The target was ADP-ribosylation factor-like protein 2 from Mesangiospermae.

Target sequence: MGLLSIIRKIKRKEKEMRILMVGLDNSGKTTIVLKINGEDTSVISPTLGFNIKTISYQKYTLNIWDVGGQRTIRSYWRNYFEQTDGLVWVVDSSDLRRLDDCKMELDNLLKEERLSGASLLIFANKQDIKGALTPEEIAKVLNLENMDKTRHWKIVGCSAYTGEGLLEGFDWLVQDIASRIYMLD

Starting minibinder sequence: SRKALLKLIKRETKRAIKNAKRTRNWARRLNYKIYKFLVKHDGKKKLKEYKKEYKKQLRFINARFEKKVKEIRELEREAQ

The two are predicted to dock like this:
Amino acid sequence: MGLLSIIRKIKRKEKEMRILMVGLDNSGKTTIVLKINGEDTSVISPTLGFNIKTISYQKYTLNIWDVGGQRTIRSYWRNYFEQTDGLVWVVDSSDLRRLDDCKMELDNLLKEERLSGASLLIFANKQDIKGALTPEEIAKVLNLENMDKTRHWKIVGCSAYTGEGLLEGFDWLVQDIASRIYMLD
Amino acid sequence: SRKALLKLIKRETKRAIKNAKRTRNWARRLNYKIYKFLVKHDGKKKLKEYKKEYKKQLRFINARFEKKVKEIRELEREAQ
């Protein structure tokens, strides 16, 4: 009884996932990371480079790279691609003028063979804002219906401000990664 | 059997530490690559800022690793 409990606790520490969180600047991705990690979100500055967050989530450890989304550094995203288990793409659903940029950058990411095995979670963020497109409307803009059938993906509407949708998204992502990792293990 | 369970604990401890090391090394390598990229593109203008951020993230990466290893070894010690 006691030894089995210790084994379970050790196995929980062993199971880590590497998650790359990207999106255009001002998409709310840093707020999402802070909110899910229980950190103060009242003071947010633009991400100039990156932040690394380690989160205990269920029986897994999530290592999340929150990477700056400014145009001048988007070419640097490719340095994060190796050994990534999950990709989180954060969309400002209320910023209609940048959706074409958002689609173009997502399409570029998905061409990267180093990410071909990564699960894809799309957050249609800022659903708390009046006039924000629904997750279904964002999915149409991003042309997700024509996604390569070998890619596991899900879109979830969320608000980093209220916290709504964040756990649903991360629950799906973690379970999808776990199903792949445990089968290969 | 108690003996078999203790062997399993030892094996899982080794795997957990190995995986934590892989994550630390991966994070340390990426932290350095990002720092070099930012300094190369912005030069001396933001060097102090980027160096400060690099050191801050390096401290977080190392501290998280050390905390995890300590927790794993405490669990192994409890089994004995």
């Amino acid at each position: 009884m006691g030894l089995l409990s210790i084994i379970r606790k050790i196995k929980r520490k062993e199971k880590e996932m590497r998650i790359l969180m990207v999106g255009l600047d001002n998409s709310g991705k840093t707020t999402i990371v802070l909110k899910i990690n229980g950190e103060d979100t009242s003071v947010i500055s633009p991400t100039l480079g990156f932040n690394i967050k380690t989160i205990s989530y269920q029986k897994y450890t999530l290592n999340i790279w929150d990477v700056g989304g400014q145009r001048t550094i988007r070419s640097y995203w490719r340095n994060y691609f190796e050994q990534t288990d999950g990709l989180v793409w954060v969309v400002d659903s209320s910023d209609l003028r940048r959706l074409d940029d958002c689609k173009m950058e997502l399409d570029n990411l998905l061409k990267e063979e180093r990410l071909s095995g990564a699960s894809l979670l799309i957050f249609a963020n800022k659903q708390d804002i009046k006039g924000a497109l629904t997750p279904e409307e964002i999915a149409k803009v991003l042309n997700l219906e024509n996604m390569d059938k070998t890619r596991h993906w899900k879109i979830v509407g969320c608000s980093a401000y209220t916290g709504e949708g964040l756990l649903e998204g991360f629950d799906w992502l973690v379970q999808d990664i776990a199903s792949r990792i445990y089968m290969l293990d | 059997s108690r003996k078999a369970l203790l062997k399993l604990i030892k094996r899982e401890t080794k795997r957990a530490i190995k995986n934590a090391k892989r994550t630390r090394n991966w994070a340390r390598r990426l932290n350095y690559k990002i720092y070099k990229f930012l300094v190369k593109h912005d030069g001396k203008k933001k060097l102090k800022e980027y160096k400060k951020e690099y050191k801050k993230q390096l401290r977080f990466i190392n501290a998280r690793f050390e905390k995890k290893v300590k927790e794993i070894r405490e669990l192994e010690r409890e089994a004995q």

All structures and binding effects were computed rather than measured, and may be mistaken.

## Trial 1

The starting design, as the first baseline, received L8->A/A27->V/L75->P. Binder L8 had touched target I7, A27 target W65, and L75 target K9 and I10. Predicted binding was essentially unchanged, and the mutations were not kept. A8 only grazed target I7, while V27 and P75 retained their partners, although proline usually strains a helix.

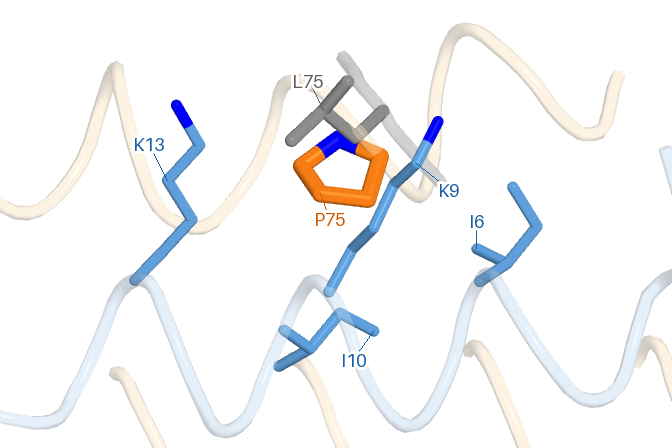
L75->P beside target K9 and I10, with the old side chain gray, the new one orange and target residues blue. Throughout, dashed lines are the polar contacts of just the one model drawn; a bond that most other predictions lack is treated as absent in the text.

## Trial 2

A20->R replaced a binder alanine with no persistent target contact. A large predicted loss followed, and the variant could not be placed reliably on the target. The position may lack room for a long, charged side chain, but no contacts were available to confirm this.

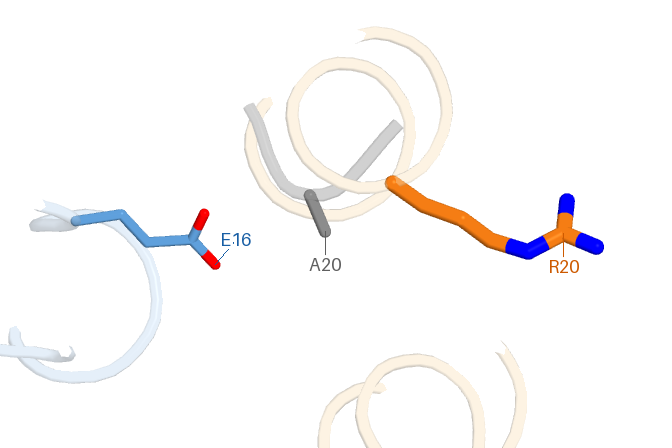
A20->R near target E16, with the variant overlaid on the baseline pose.

## Trial 3

E12->L altered a binder glutamate that lay against target K11 and near target E14. It gave a predicted gain and became the baseline. L12 touched target I7 as well as K11, and binder N19 reached target E14. Leucine probably relieved repulsion between the glutamates while extending the nonpolar face of the first helix.

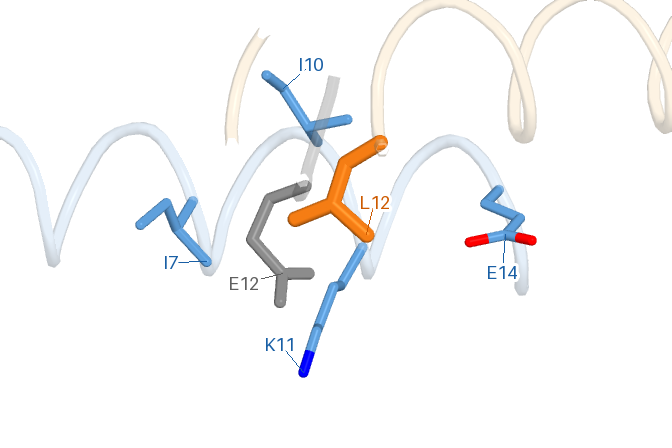
E12->L among target I7, I10, K11 and E14.

## Trial 4

Before L5->P/K33->N/Q57->V, binder L5 touched target L3 and L4, K33 touched target Y76 and hydrogen-bonded to N79, and Q57 hydrogen-bonded to target N51. The combination produced a predicted gain, and all three mutations were carried forward.

P5 kept only target L3, N33 brushed target N79 and Y80, and V57 settled against target F50. The pose shifted, and binder T23 formed hydrogen bonds to target E16 and R18. These bonds or the nonpolar contact at V57 may have helped, but the trial did not separate the mutations.

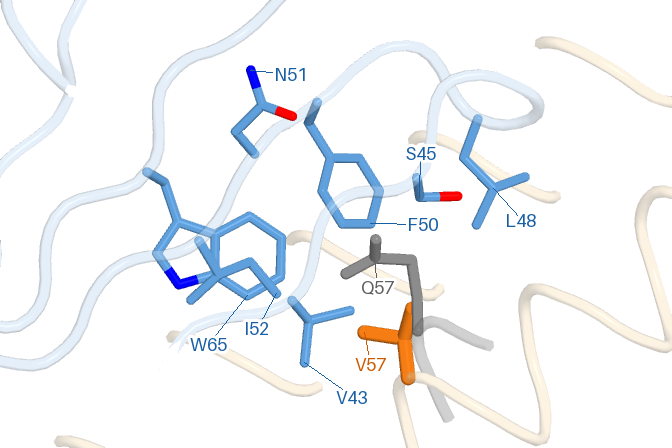
Q57->V near target F50, N51 and I52.

## Trial 5

Binder T13, in marginal contact with target I10, was changed by T13->F. The result was a predicted loss. F13 and binder L12 and A16 all engaged target I10, but binder P5 and L8 left target L3 and I7. Accommodating the ring may have displaced the start of the helix.

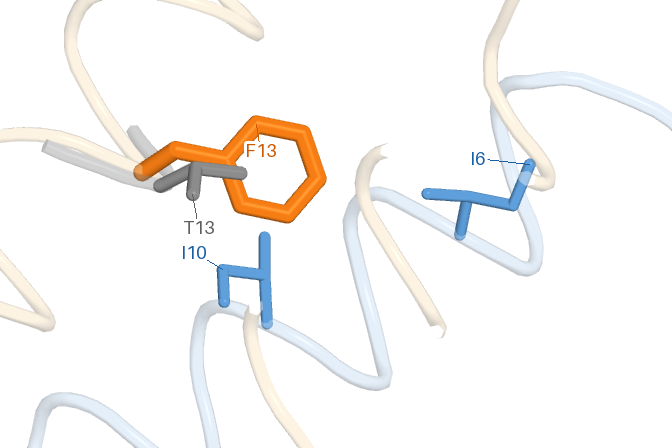
T13->F beside target I6 and I10.

## Trial 6

I34->L/F37->L/L75->A changed three nonpolar binder residues. I34 had contacted target L48, F50 and Y80; F37, target T72, I73 and Y76; and L75, target K9 and I10. The predicted loss was large. L34 exchanged target Y80 for Y76, L37 retained only target Y76, and A75 kept its partners. A poorer fit to the aromatic patch was plausible, though the individual effects were unresolved.

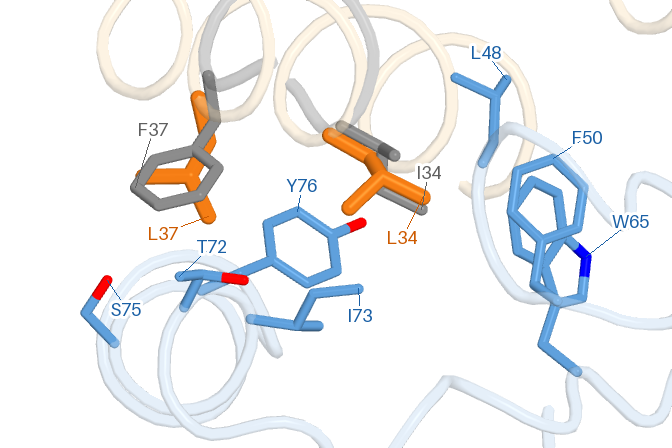
I34->L/F37->L with target L48, F50, T72, I73 and Y76.

## Trial 7

Before R22->K/F60->A/I72->L, binder R22 sat near the like-charged target R18, F60 covered target T41, S42 and V43, and I72 touched target K13. This variant showed a predicted loss. K22 and A60 made no lasting contacts, while L72 added target I10. The pose moved, and binder T23 lost its hydrogen bonds. Losing these and the ring's cover of the strand may have outweighed any relief of repulsion.

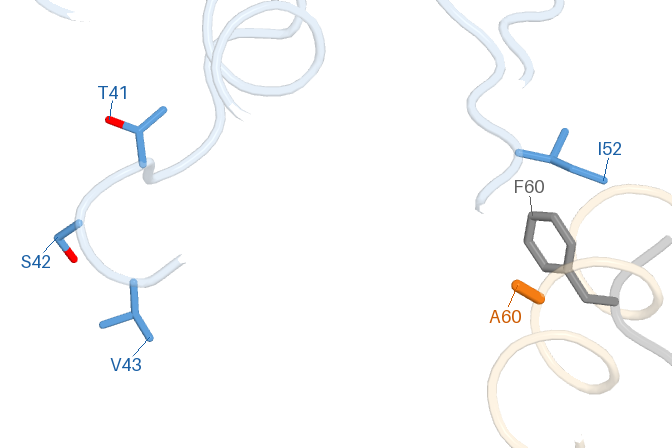
F60->A opposite target T41, S42 and V43.

## Trial 8

W26->E replaced a binder tryptophan that rested on target R18, I19, L20, N63 and W65 and hydrogen-bonded to target T84. It caused a large predicted loss, leaving no dependable pose. The indole probably served as an anchor on this partly nonpolar surface, which a small, charged carboxylate could not cover.

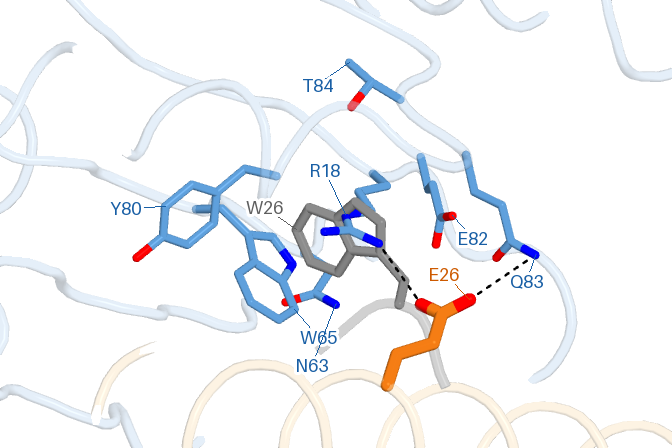
W26->E with target R18, N63, W65 and T84.

## Trial 9

E49->D/E53->K/E76->I altered glutamates in the binder's second helix. E49 had touched target T47, E53 had met target T47 and L48 and hydrogen-bonded to S45, and E76 had skimmed target I10. Together the mutations led to a predicted loss. D49 and I76 had no stable partners, K53 kept only target L48, and binder Y50 left target T47. A looser hold around this target loop was a likely cause.

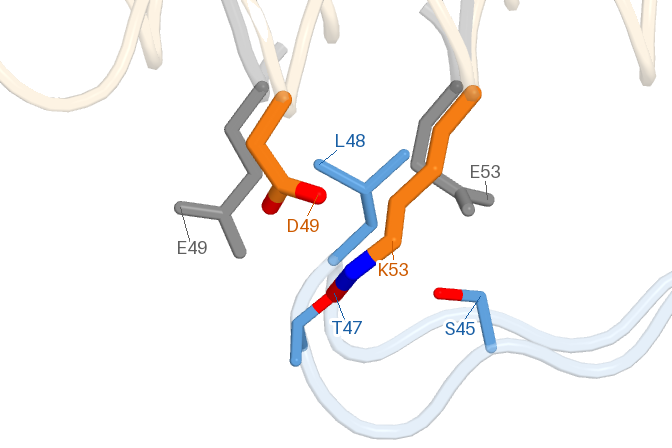
E49->D/E53->K near target S45, T47 and L48.

## Trial 10

P5->L restored the starting residue where the binder's proline touched only target L3. A predicted gain made this the new baseline. L5 spanned target L3, L4 and I7, while binder I9 regained target L3 and binder L12 regained target I7. Leucine likely offered both more nonpolar surface and a more regular helix.

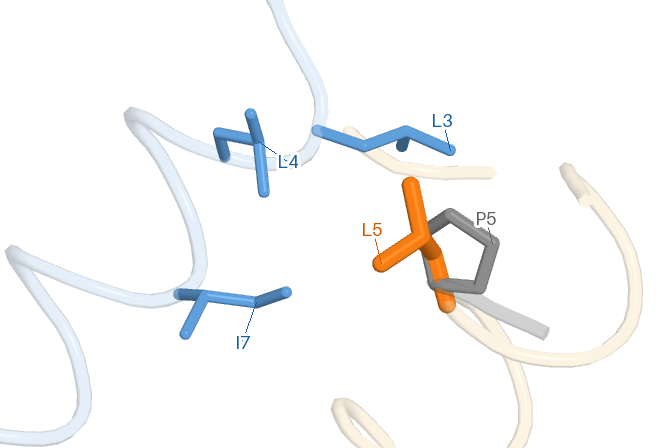
P5->L beside target L3, L4 and I7.

## Trial 11

Ahead of L5->F/N19->Y/N31->F, binder L5 contacted target L3, L4 and I7, N19 hydrogen-bonded to target E14, and N31 lightly touched target L48, F50 and W65. The three aromatics brought a large predicted loss. F31 met its neighbours more fully, but F5 kept only target L3, and Y19 touched target E14 without the hydrogen bond. One or more rings may have been too bulky for the helix to seat well.

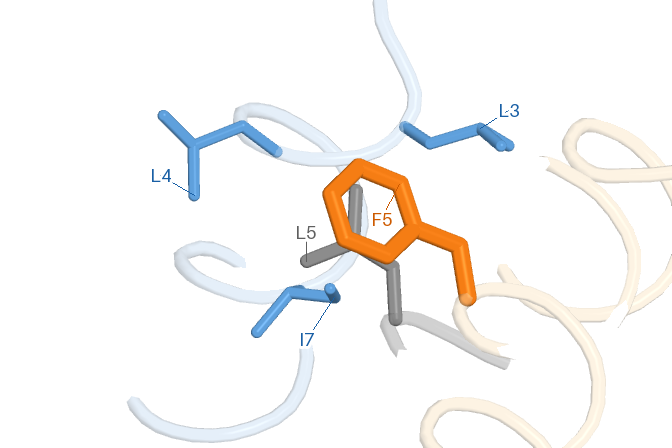
L5->F beside target L3, L4 and I7.

## Trial 12

A16->Y/K68->N/E71->D changed binder residues facing a charged stretch. A16 had touched target E14, K68 had bonded to the target's K13 backbone and formed a salt bridge with target E16, and E71 had paired with target K13. There was a large predicted loss. Y16 contacted target K13 and E14 and D71 preserved its salt bridge, but N68 scarcely reached target E16. The missing lysine interactions, crowding by tyrosine, or both could have been responsible.

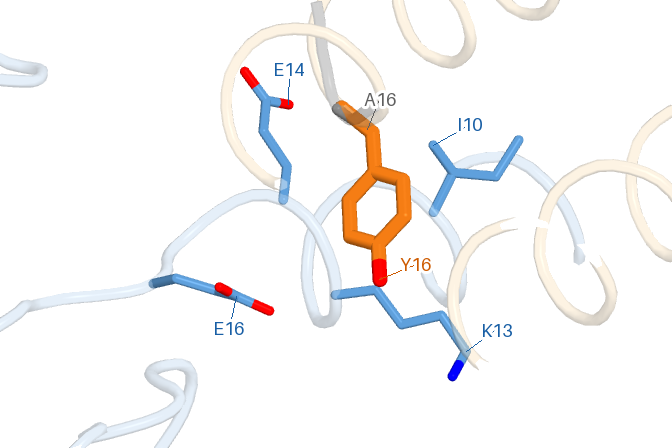
A16->Y among target I10, K13, E14 and E16.

## Trial 13

N19->H replaced the binder asparagine that hydrogen-bonded to target E14. Predicted binding held level, and the baseline stayed. H19 touched that glutamate without the bond, and binder R64 gained a salt bridge to target E16. The hydrogen bond therefore seemed dispensable, or its loss was offset.

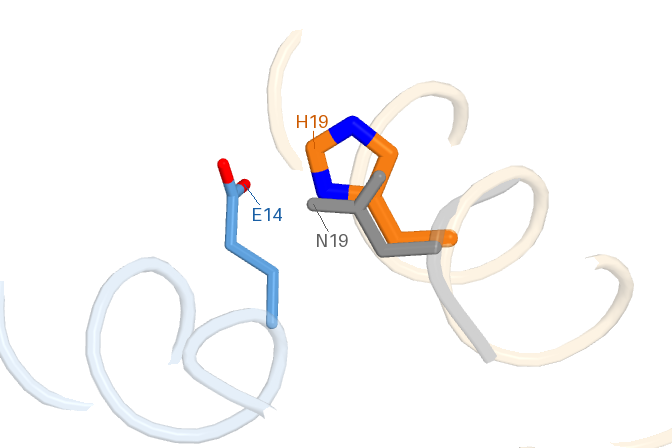
N19->H next to target E14.

## Trial 14

R64->K exchanged a binder arginine that hydrogen-bonded to target T41 and T54. Neither a gain nor a loss was predicted, and arginine was retained. K64 bonded to target T54 and N63, suggesting that either long, flexible donor suited this polar surface.

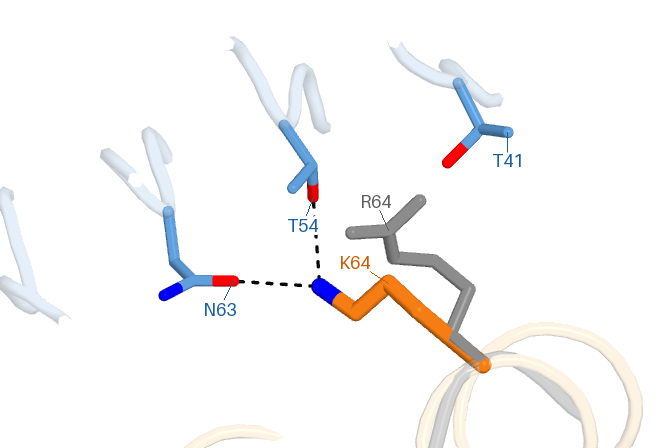
R64->K with target T41, T54 and N63.

## Trial 15

I34->L was tested alone, at a binder position then contacting target L48 and F50. The outcome was a large predicted loss. L34 instead met target G49 and Y76, with a backbone hydrogen bond to the latter, and distant binder T23 lost its bonds to target E16 and R18. Moving the side-chain branch outward apparently disturbed the seating of the helix, which could also have accounted for trial 6.

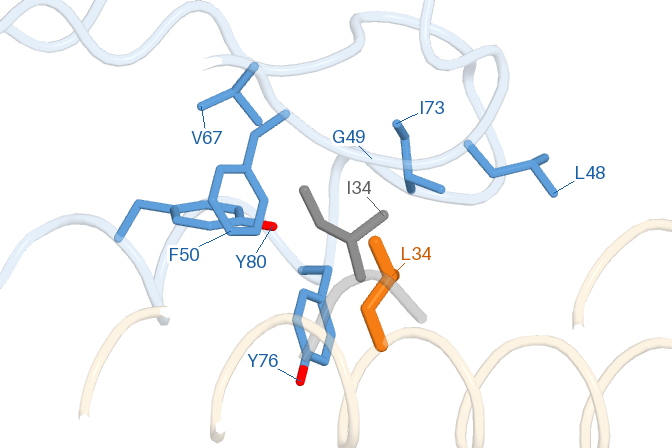
I34->L among target L48, G49, F50 and Y76.

## Trial 16

Before E49->D/E71->A/I72->T, binder E49 hydrogen-bonded to target T47, while binder E71 and I72 lay against target K13, E71 forming a salt bridge. A predicted loss resulted. All three replacements made only glancing contacts, and both polar interactions disappeared. The smaller side chains probably lacked the reach, and alanine the charge, to hold these partners.

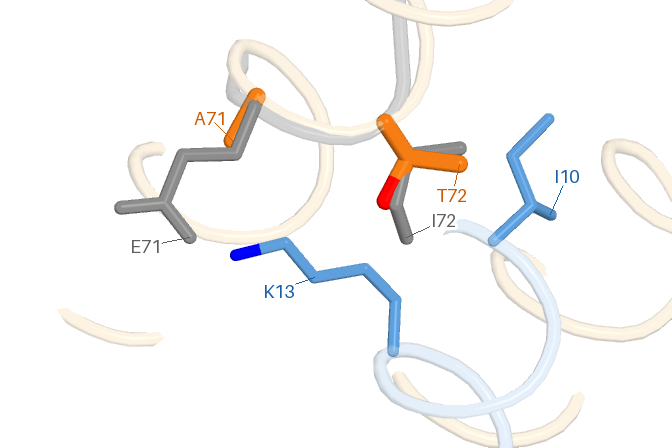
E71->A/I72->T near target I10 and K13.

## Trial 17

N33->K returned lysine to a binder position that touched target Y80. The prediction was about the same, so asparagine remained. K33 kept that contact and bonded to the target's N79 backbone, but approached the positive charge of target R114; these effects may have cancelled.

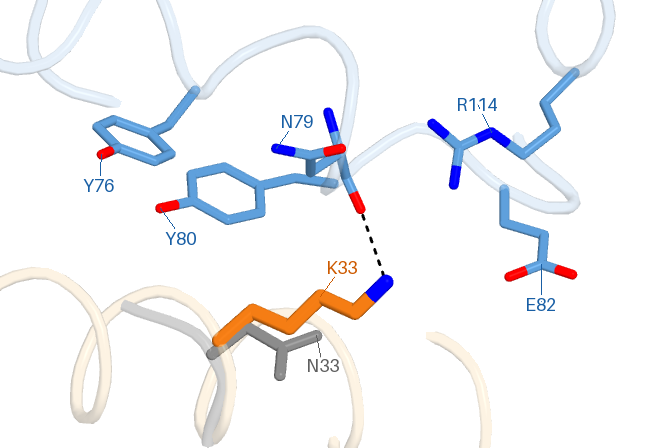
N33->K with target N79, Y80 and R114.

## Final design

The best variant was the baseline from trial 10. It carried E12->L/K33->N/Q57->V and showed a large predicted gain over the start.

Final sequence: SRKALLKLIKRLTKRAIKNAKRTRNWARRLNYNIYKFLVKHDGKKKLKEYKKEYKKVLRFINARFEKKVKEIRELEREAQ

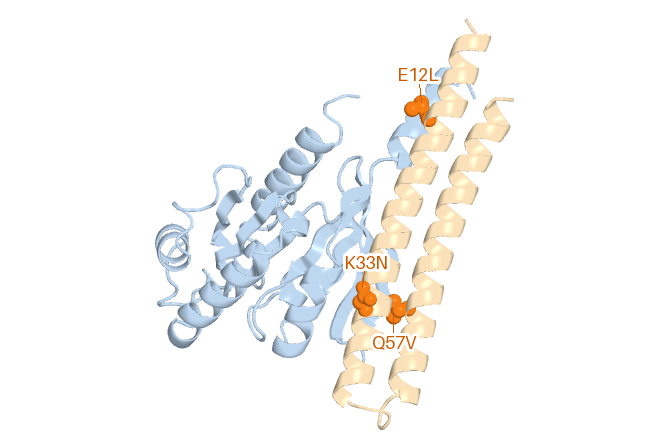
The final complex, with the target pale blue, the binder pale orange and side chains that differ from the start as orange spheres.

The predictions favored a largely nonpolar face on the binder's first helix: leucines at 5 and 12 against the target helix bearing L3 and I7, tryptophan at 26 over target L20 and W65, and isoleucine at 34 against target L48 and F50. Combined mutations gave less direct support for binder F37, V57 and F60 as further nonpolar contacts. The same caveat applied to binder E49 and E53, which reached target T47 and S45, and to binder K68 and E71, which complemented the charges of target E16 and K13. Binder positions 19, 33 and 64 each tolerated another polar residue.

The predictions disfavored proline at binder position 5, glutamate at 12 or 26, bulky replacements such as phenylalanine at 13 or arginine at 20, and even the seemingly conservative leucine at 34.